# A nanobody against L-threonylcarbamoyladenylate synthase

Our target is L-threonylcarbamoyladenylate synthase from Elusimicrobiota, possibly just one domain of it. The site is a patch where loops and helices meet, offering greasy side chains alongside polar groups and exposed backbone.

Here is the target: MKKTLKISHIEKDAHKKVADVIKSGGVAIVPTETVYGFAADAFNTEAKNIIYKIKGRSYKKPLVVMTPDIESVKVLVEIPQKALKIAKKFWPGQLTLIFPTTELGKILSGGRDNLGVRIPNNVFMLKLLKEIASPVWTTSVNASGKKSAKNYKDVLEFDGVADVIVDGGKCEFSFESTVIDMVKFPYVIVRKGCLNTNEILKYI

And here is our starting nanobody, 115 residues long: QVQLQESGGGLVQAGGSLRLSCAVSGITVSSLRMYWYRQAPGKQRELVAIITPNGNLFYADSAKGRFTISRDNTKNTVYLQMDNLKPEDTAVYYCNAVRGSSRYWGQGTQVTVSS

Folding the sequences together gives this model.
């Protein structure tokens, strides 16, 4: 069995230690303000495949990319001008937006024409994402079709499977992000999460 | 000073092969995310292939199955093996390196594929 590193998000240089694991091709379990996520370097196909295997997730179901800022998002996806207002208003935050891929986004996703992206509002995660300096594949911590992990105790069942588990306590919102598909107008609410969709849509 | 120098381009008949080289100086090649791009006359530069420090490989659809990116750490060089070449592969090929926020470009090498 794999020896899982367990580390508190408040430990000195925790984000650097976790970044080293991810940059080396490890799979991490990390807190966000919504739910806990699996995380792997977007440039590491083996680590991405390990996430699918751990979750029992169909490879047809895409992962989300997290980045620390909008300029990093633009490397992977095409953001329409209307959506830029929304992204700037609600990111960092509990919002996942789906956009058409750039050339690089298509290549990293294995040929997908669109991609879900998010800038999370969690201090540890933002420091981690900046330290990695590479896009990060994410998905909620759970077996496929099961409840998402909302606090540290929920993720301990993955001890011996993940390379690192970060203790962030209970996620602030303990509910999943809102997801909007912005590939084509009219835009589609894919998932009603933490963030009120009526507030978002008035900026469109 | 980090420098990238492409070589190995030339004229080849359709169906033929070429091997491009990108010699890297001033930095260890294994510390870099290395890219091959190409630019055909009148077209935008397009991504062809990527090799990461950890050895992960990525290809554009136009390259899959015909092109292979590789790295030789002892020669500090990245390669693009191009097989079953087609006239639409005619372009200037560039290598590009990324480390953190730093990005470096080579001067390019011409590949011409005749019918």
């Amino acid at each position: 069995m794999k020896k899982t590193l367990k580390i508190s998000h408040i430990e000195k240089d925790a984000h650097k230690k976790v970044a080293d694991v991810i940059k080396s091709g490890g799979v991490a379990i990390v807190p966000t303000e919504t739910v806990y996520g699996f995380a792997a370097d977007a440039f590491n196909t083996e680590a991405k495949n390990i996430i699918y295997k751990i979750k029992g997730r169909s490879y047809k179901k895409p992962l989300v990319v997290m980045t620390p800022d909008i300029e990093s998002v633009k490397v992977l996806v095409e953001i329409p001008q209307k959506a830029l207002k929304i992204a700037k208003k609600f990111w960092p935050g509990q919002l996942t937006l789906i956009f058409p891929t750039t050339e690089l986004g298509k290549i990293l996703s294995g040929g997908r024409d669109n991609l879900g992206v998010r800038i999370p509002n969690n201090v540890f995660m933002l420091k981690l994402l900046k330290e990695i300096a590479s896009p990060v594949w994410t998905t909620s911590v759970n077996a496929s079709g099961k409840k998402s992990a909302k606090n540290y105790k929920d993720v301990l069942e993955f001890d011996g499977v993940a390379d690192v588990i970060v203790d962030g306590g209970k996620c602030e919102f303990s509910f999943e992000s809102t997801v909007i598909d912005m590939v084509k107008f009219p835009y589609v609410i894919v998932r009603k999460g933490c963030l009120n969709t009526n507030e978002i849509l008035k900026y469109i | 000073q980090v420098q990238l120098q492409e070589s190995g381009g030339g004229l080849v008949q359709a169906g033929g092969s070429l091997r491009l080289s990108c010699a890297v100086s001033g930095i260890t090649v294994s510390s870099l995310r290395m890219y091959w791009y190409r630019q055909a006359p009148g077209k935008q530069r397009e991504l062809v292939a990527i090799i990461t420090p950890n050895g992960n490989l990525f290809y554009a659809d136009s390259a899959k199955g015909r092109f292979t990116i590789s790295r030789d750490n002892t020669k500090n060089t990245v390669y693009l093996q191009m097989d079953n070449l087609k006239p639409e592969d005619t372009a200037v090929y560039y290598c590009n390196a990324v480390r953190g926020s730093s990005r470096y470009w080579g001067q390019g090498t011409q590949v011409t594929v005749s019918s």

We number straight along each chain, with no antibody scheme. Every structure and binding effect here comes from computation, and none from measurement.

At the start, binder R33 in CDR1 and I50, T52 and F58 in CDR2 gather around target F43. Binder N54 and N56 hydrogen-bond to the target's backbone, while framework L47 lies against target E103, L104 and I107. At each step, a script edits the best design so far, which we call the parent. Edited positions always belong to the binder.

## The CDR2 flank and neighbouring CDR1

We begin with F58I+Y59L, in CDR2, and the pair is predicted to bind more weakly. In the parent, F58 rests on target F43, I107 and L108, while Y59 only grazes I107. The variant has no reliable pose, so we cannot see what replaces those contacts, or say which edit is responsible.

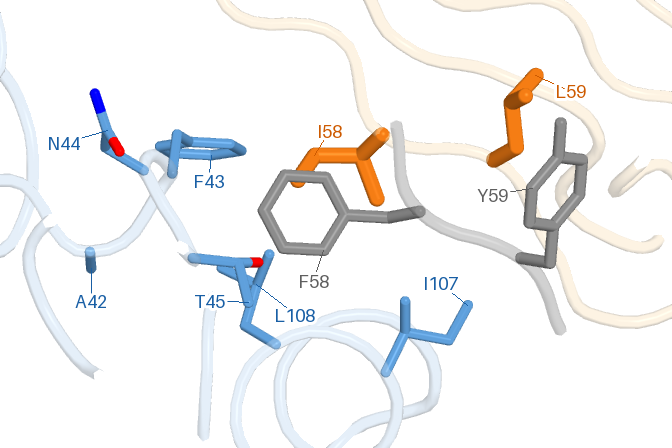
F58I+Y59L near target F43, I107 and L108, with old side chains gray, new ones orange and target residues blue. Throughout, dashed lines are the polar contacts of just the one model drawn; the description keeps to bonds found in a majority of the models.

Next is N56M, which comes out far behind in the prediction. The parent's asparagine leans on target N44 and hydrogen-bonds to the backbone of T45. Methionine is longer and a poor hydrogen-bonding partner, which may explain why the complex no longer settles.

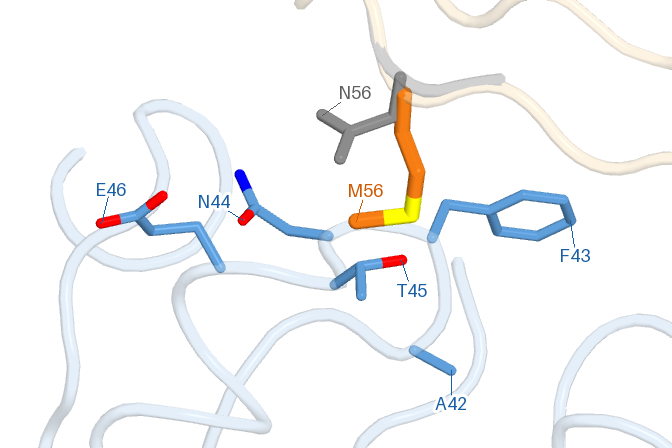
N56M, overlaid on the parent's pose, near target N44 and T45.

With N56V, predicted binding is much weaker. Valine is compact, but has no polar group to offer target T45. Its placement is uncertain, though both results suggest that hydrophobic contact is a poor substitute here.

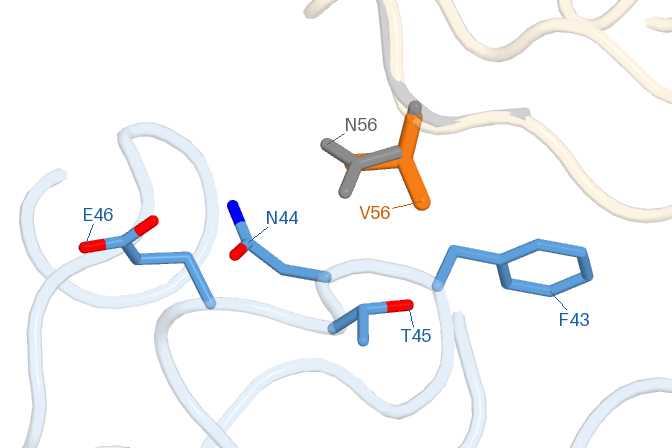
N56V, overlaid on the parent's pose, near target N44 and T45.

Over in CDR1, R33K falls far behind in the prediction. Arginine lies against target F43, and its flat guanidinium group is well suited to an aromatic face. Lysine keeps the charge but yields no dependable pose, so charge alone is probably not enough.

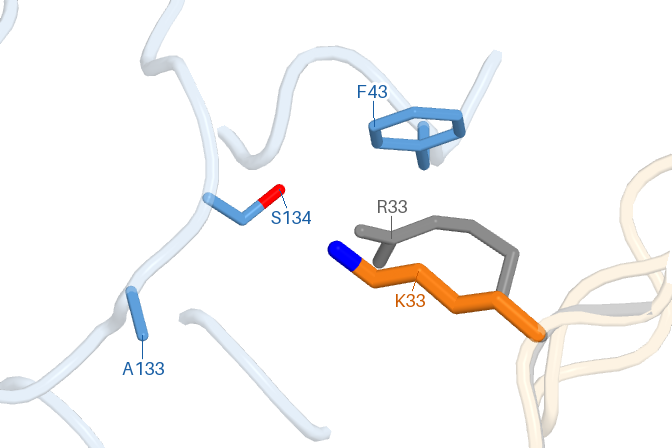
R33K, overlaid on the parent's pose, near target F43, A133 and S134.

Back in CDR2, N56Y is predicted to bind more weakly. Tyrosine can hydrogen-bond, but its hydroxyl sits beyond a large ring, perhaps too far out to replace asparagine's link to target T45. We have no trustworthy structure to check.

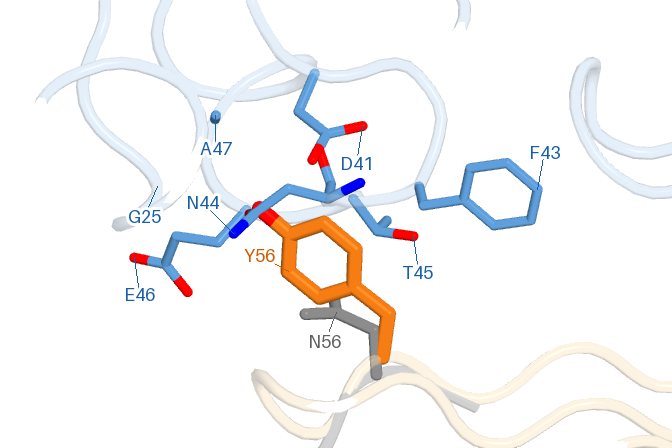
N56Y, overlaid on the parent's pose, near target F43, N44 and T45.

## Around target F43

Now take I50F, for which the prediction is far weaker binding. The parent's isoleucine touches target F43, and one ring against another might sound attractive. But no clear pose emerges, possibly because this space is too snug for phenylalanine.

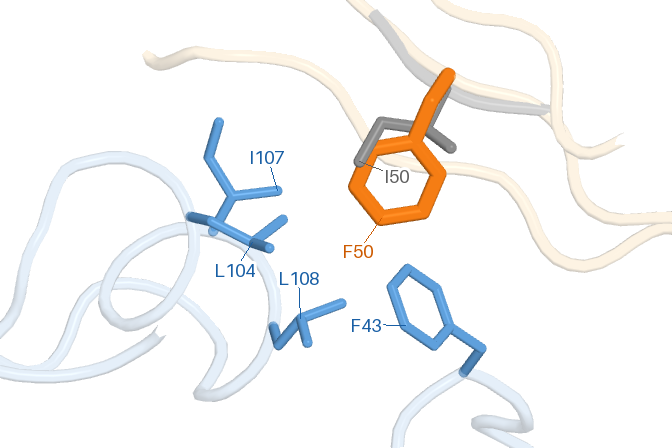
I50F, overlaid on the parent's pose, near target F43, L104 and I107.

T52I comes out well behind in the prediction. Threonine also sits against target F43. Isoleucine keeps its branched shape, but adds bulk and drops the hydroxyl. Either could matter, and the variant's position is too uncertain to tell us.

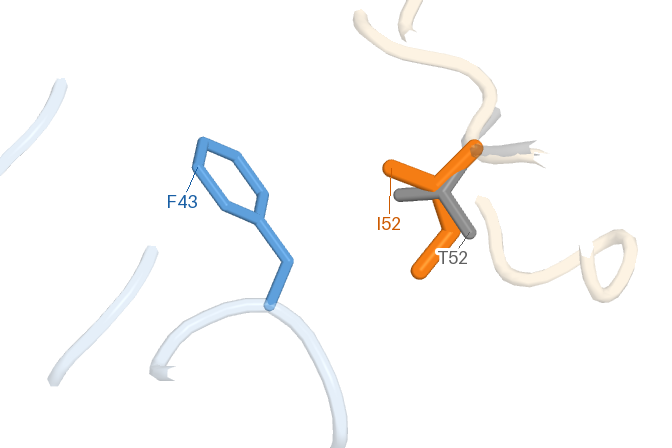
T52I beside target F43.

N54E is expected to bind much more weakly. The parent's amide hydrogen-bonds to the backbone of target K23. Glutamate cannot donate to a backbone carbonyl, which may be part of the trouble, although we get no firm pose.

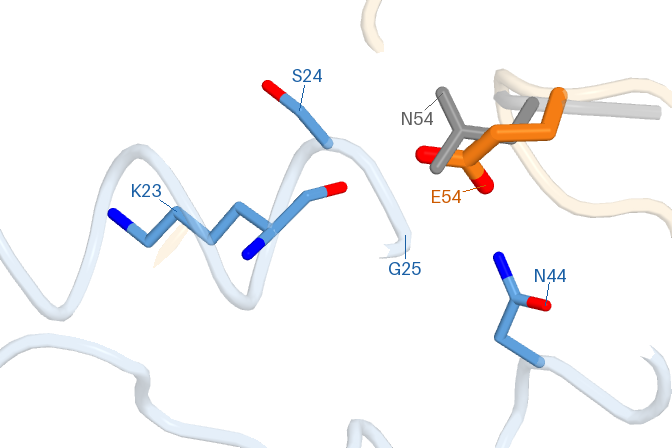
N54E near target K23, S24 and G25.

Then comes I50Y, and it trails the parent by a wide margin in the prediction. As with phenylalanine, the isoleucine's contact with target F43 gives way to an unresolved complex. Two rings with the same result suggest limited room.

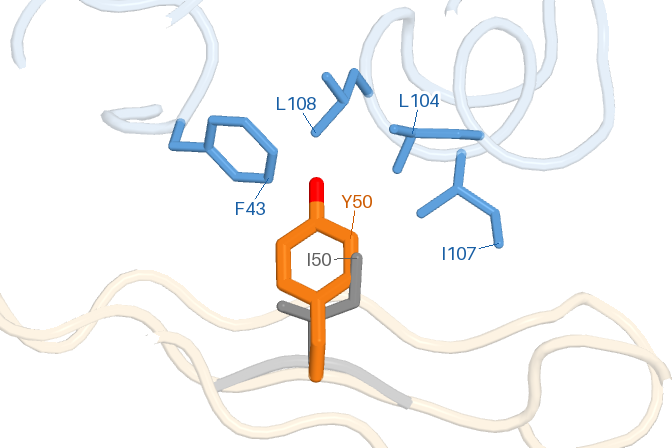
I50Y, overlaid on the parent's pose, near target F43, L104 and I107.

For R33H, computed binding is far weaker. Histidine is flat, but shorter than arginine and usually uncharged, and the binder finds no convincing placement. Taken with lysine, this suggests that target F43 suits arginine's combination of reach and flatness.

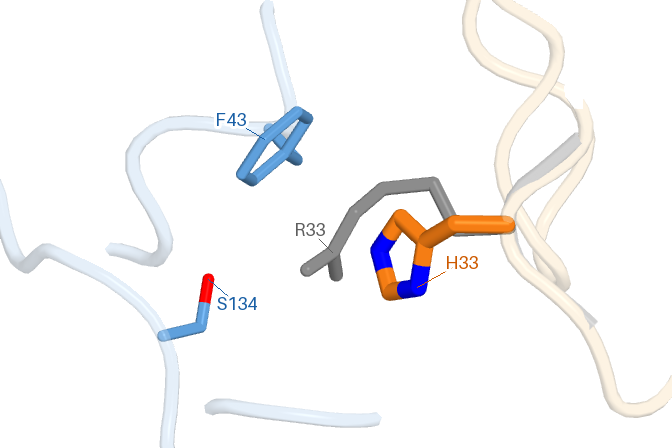
R33H, overlaid on the parent's pose, near target F43 and S134.

T52F also lands far behind in the prediction. A large ring replaces the small threonine next to target F43, and the pose becomes unreliable. Crowding would account for both this and the isoleucine result, as would the missing hydroxyl.

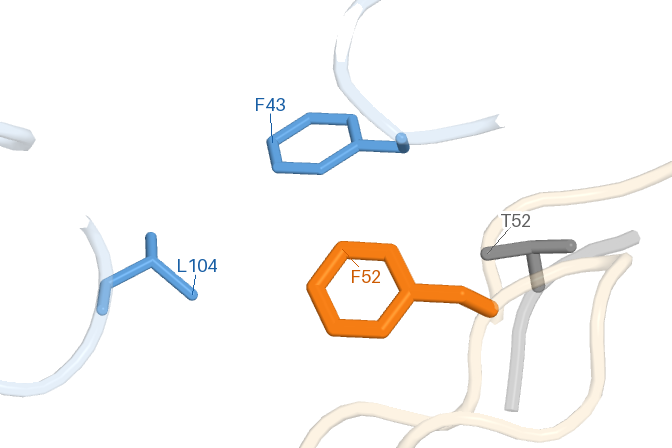
T52F near target F43 and L104.

Now F58L, which is predicted to bind more tightly. Leucine touches the same target residues as phenylalanine did: F43, I107 and L108. Nearby, binder N56 trades its hydrogen bond to the backbone of target T45 for one to N44. Perhaps the smaller side chain lets CDR2 sit more comfortably, but the contacts do not clearly explain the gain. The earlier isoleucine here came with a second edit, so it is no clean comparison. F58L joins the parent.

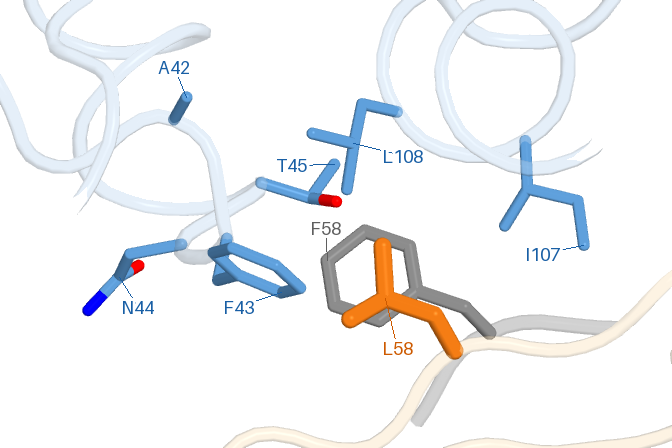
F58L near target F43, I107 and L108.

On this parent, T52Y is predicted to bind much more weakly. Tyrosine brings its own hydroxyl, far from where threonine holds one, and no credible pose forms against target F43. All three replacements are bigger than threonine, so size is the simplest inference.

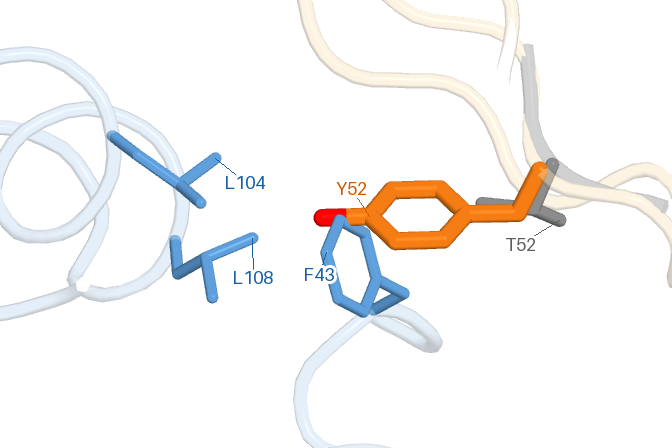
T52Y, overlaid on the parent's pose, near target F43, L104 and L108.

## The CDR2 turn and the target's backbone

N54Y+S102T comes out far behind in the prediction. The first edit removes the amide that bonds to the backbone of target K23. The second is in CDR3, where S102 makes no lasting contact with the target. With two edits and an uncertain pose, this step cannot separate their effects.

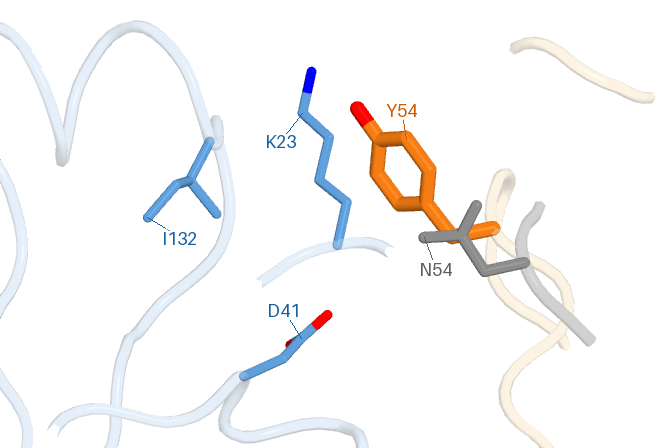
N54Y near target K23, D41 and I132.

N54Y alone is likewise predicted to bind far more weakly, so the loss does not require S102T. The pose is again unsettled. In this parent, tyrosine apparently cannot make up for asparagine's bond to target K23.

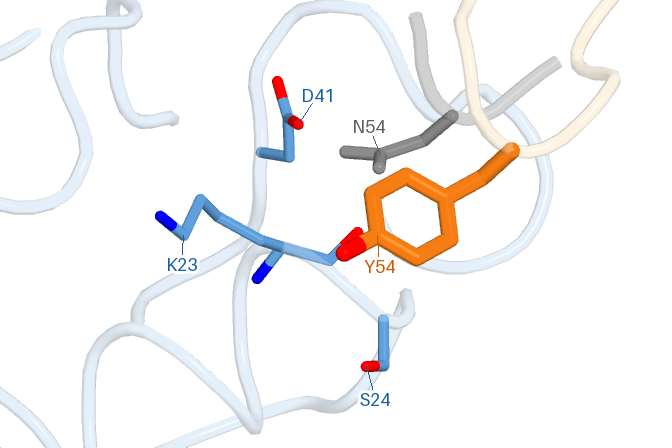
N54Y near target K23, S24 and D41.

With N56D+L58K, the design comes out behind in the prediction, and here we have a pose to read. N56 had touched target F43 and N44, hydrogen-bonding to the latter. D56 instead bonds to both the backbone and side chain of target T45. K58 keeps leucine's contacts with target F43, I107 and L108, and adds its own bond to T45. Meanwhile, binder N54 loses its bond to target K23. That loss, or a charge placed beside a greasy patch, could outweigh the new bonds, but neither edit is isolated.

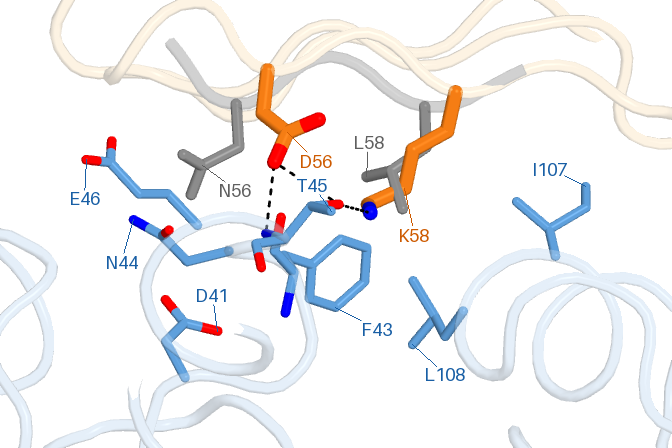
N56D+L58K near target F43, T45, I107 and L108.

Next, N54Y+N56D is predicted to bind more tightly. Where N54 made a single hydrogen bond, Y54 bonds to the backbone of target I22 and K23 and to D41, and nestles against K23, G25, D41, F43 and N44. D56 leaves target F43 and N44 to sit against T45, bonding to its backbone and side chain. Binder R33 gains a bond to target S134. There are costs: binder I50 and L58 both lose touch with target F43, and L58 with L108 as well.

Notice that this same tyrosine, without D56, gave a large predicted loss. A plausible reading is that aspartate anchors the loop at target T45 and clears space beside F43 and N44 for the ring. We never see N56D by itself, so the gain belongs to the pair, and both are carried forward.

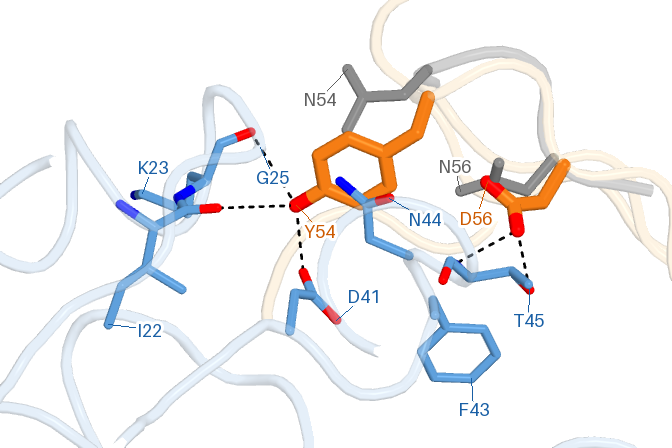
N54Y+N56D near target I22, K23, D41, F43 and T45, with the old binder overlaid on the new pose.

## CDR1 beside target F43

Y35F comes out ahead in the prediction. The parent's tyrosine only brushes target F43, whereas phenylalanine packs against it. Binder I50 regains its contact with F43, and binder R33 picks up a hydrogen bond to the backbone of target A133. The edit removes just a hydroxyl, which probably lets this nonpolar cluster close more snugly. We keep it.

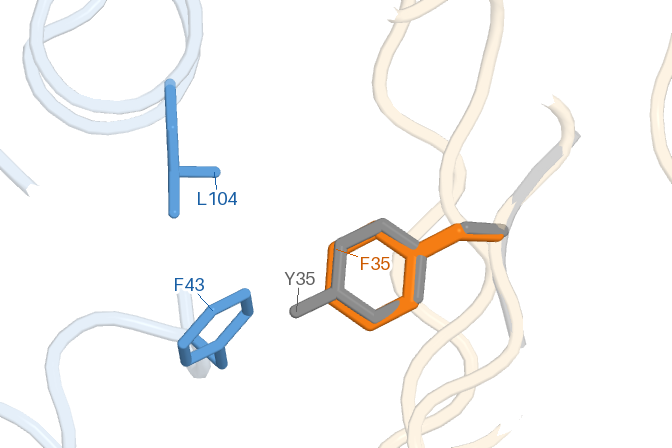
Y35F near target F43 and L104.

## The whole interface

The best design overall carries Y35F+N54Y+N56D+F58L. It is predicted to bind far more tightly than the starting nanobody, and its interface is modelled with confidence.

Here is its sequence: QVQLQESGGGLVQAGGSLRLSCAVSGITVSSLRMFWYRQAPGKQRELVAIITPYGDLLYADSAKGRFTISRDNTKNTVYLQMDNLKPEDTAVYYCNAVRGSSRYWGQGTQVTVSS

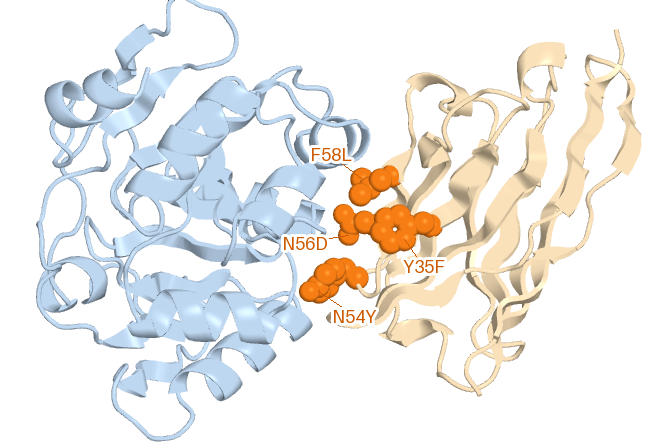
The final complex, with the target pale blue, the binder pale orange, and the side chains changed by Y35F+N54Y+N56D+F58L as orange spheres.

## What this target wants

Above all, the predictions favor a close fit around target F43, supplied by binder R33, F35, I50, T52 and Y54. That means a long, flat arginine at 33, a ring without a hydroxyl at 35, an aliphatic side chain at 50 and a small one at 52.

Along the polar edge, they favor a short hydrogen-bonding residue at binder position 56, facing target T45. Aspartate there, together with tyrosine at 54, extends the hydrogen bonding to target I22 and D41 while keeping a link to K23.

On the helical side, they favor leucine over phenylalanine at binder position 58, against target I107. Framework L47 covers target L104 and I107, and framework D61 forms a salt bridge with target K106, though neither position was varied.

The predictions argue against rings at binder position 50, extra bulk at 52, lysine or histidine at 33, and greasy or bulky residues at 56. At 54, they disfavor glutamate, and they favor tyrosine only with aspartate at 56 beside it.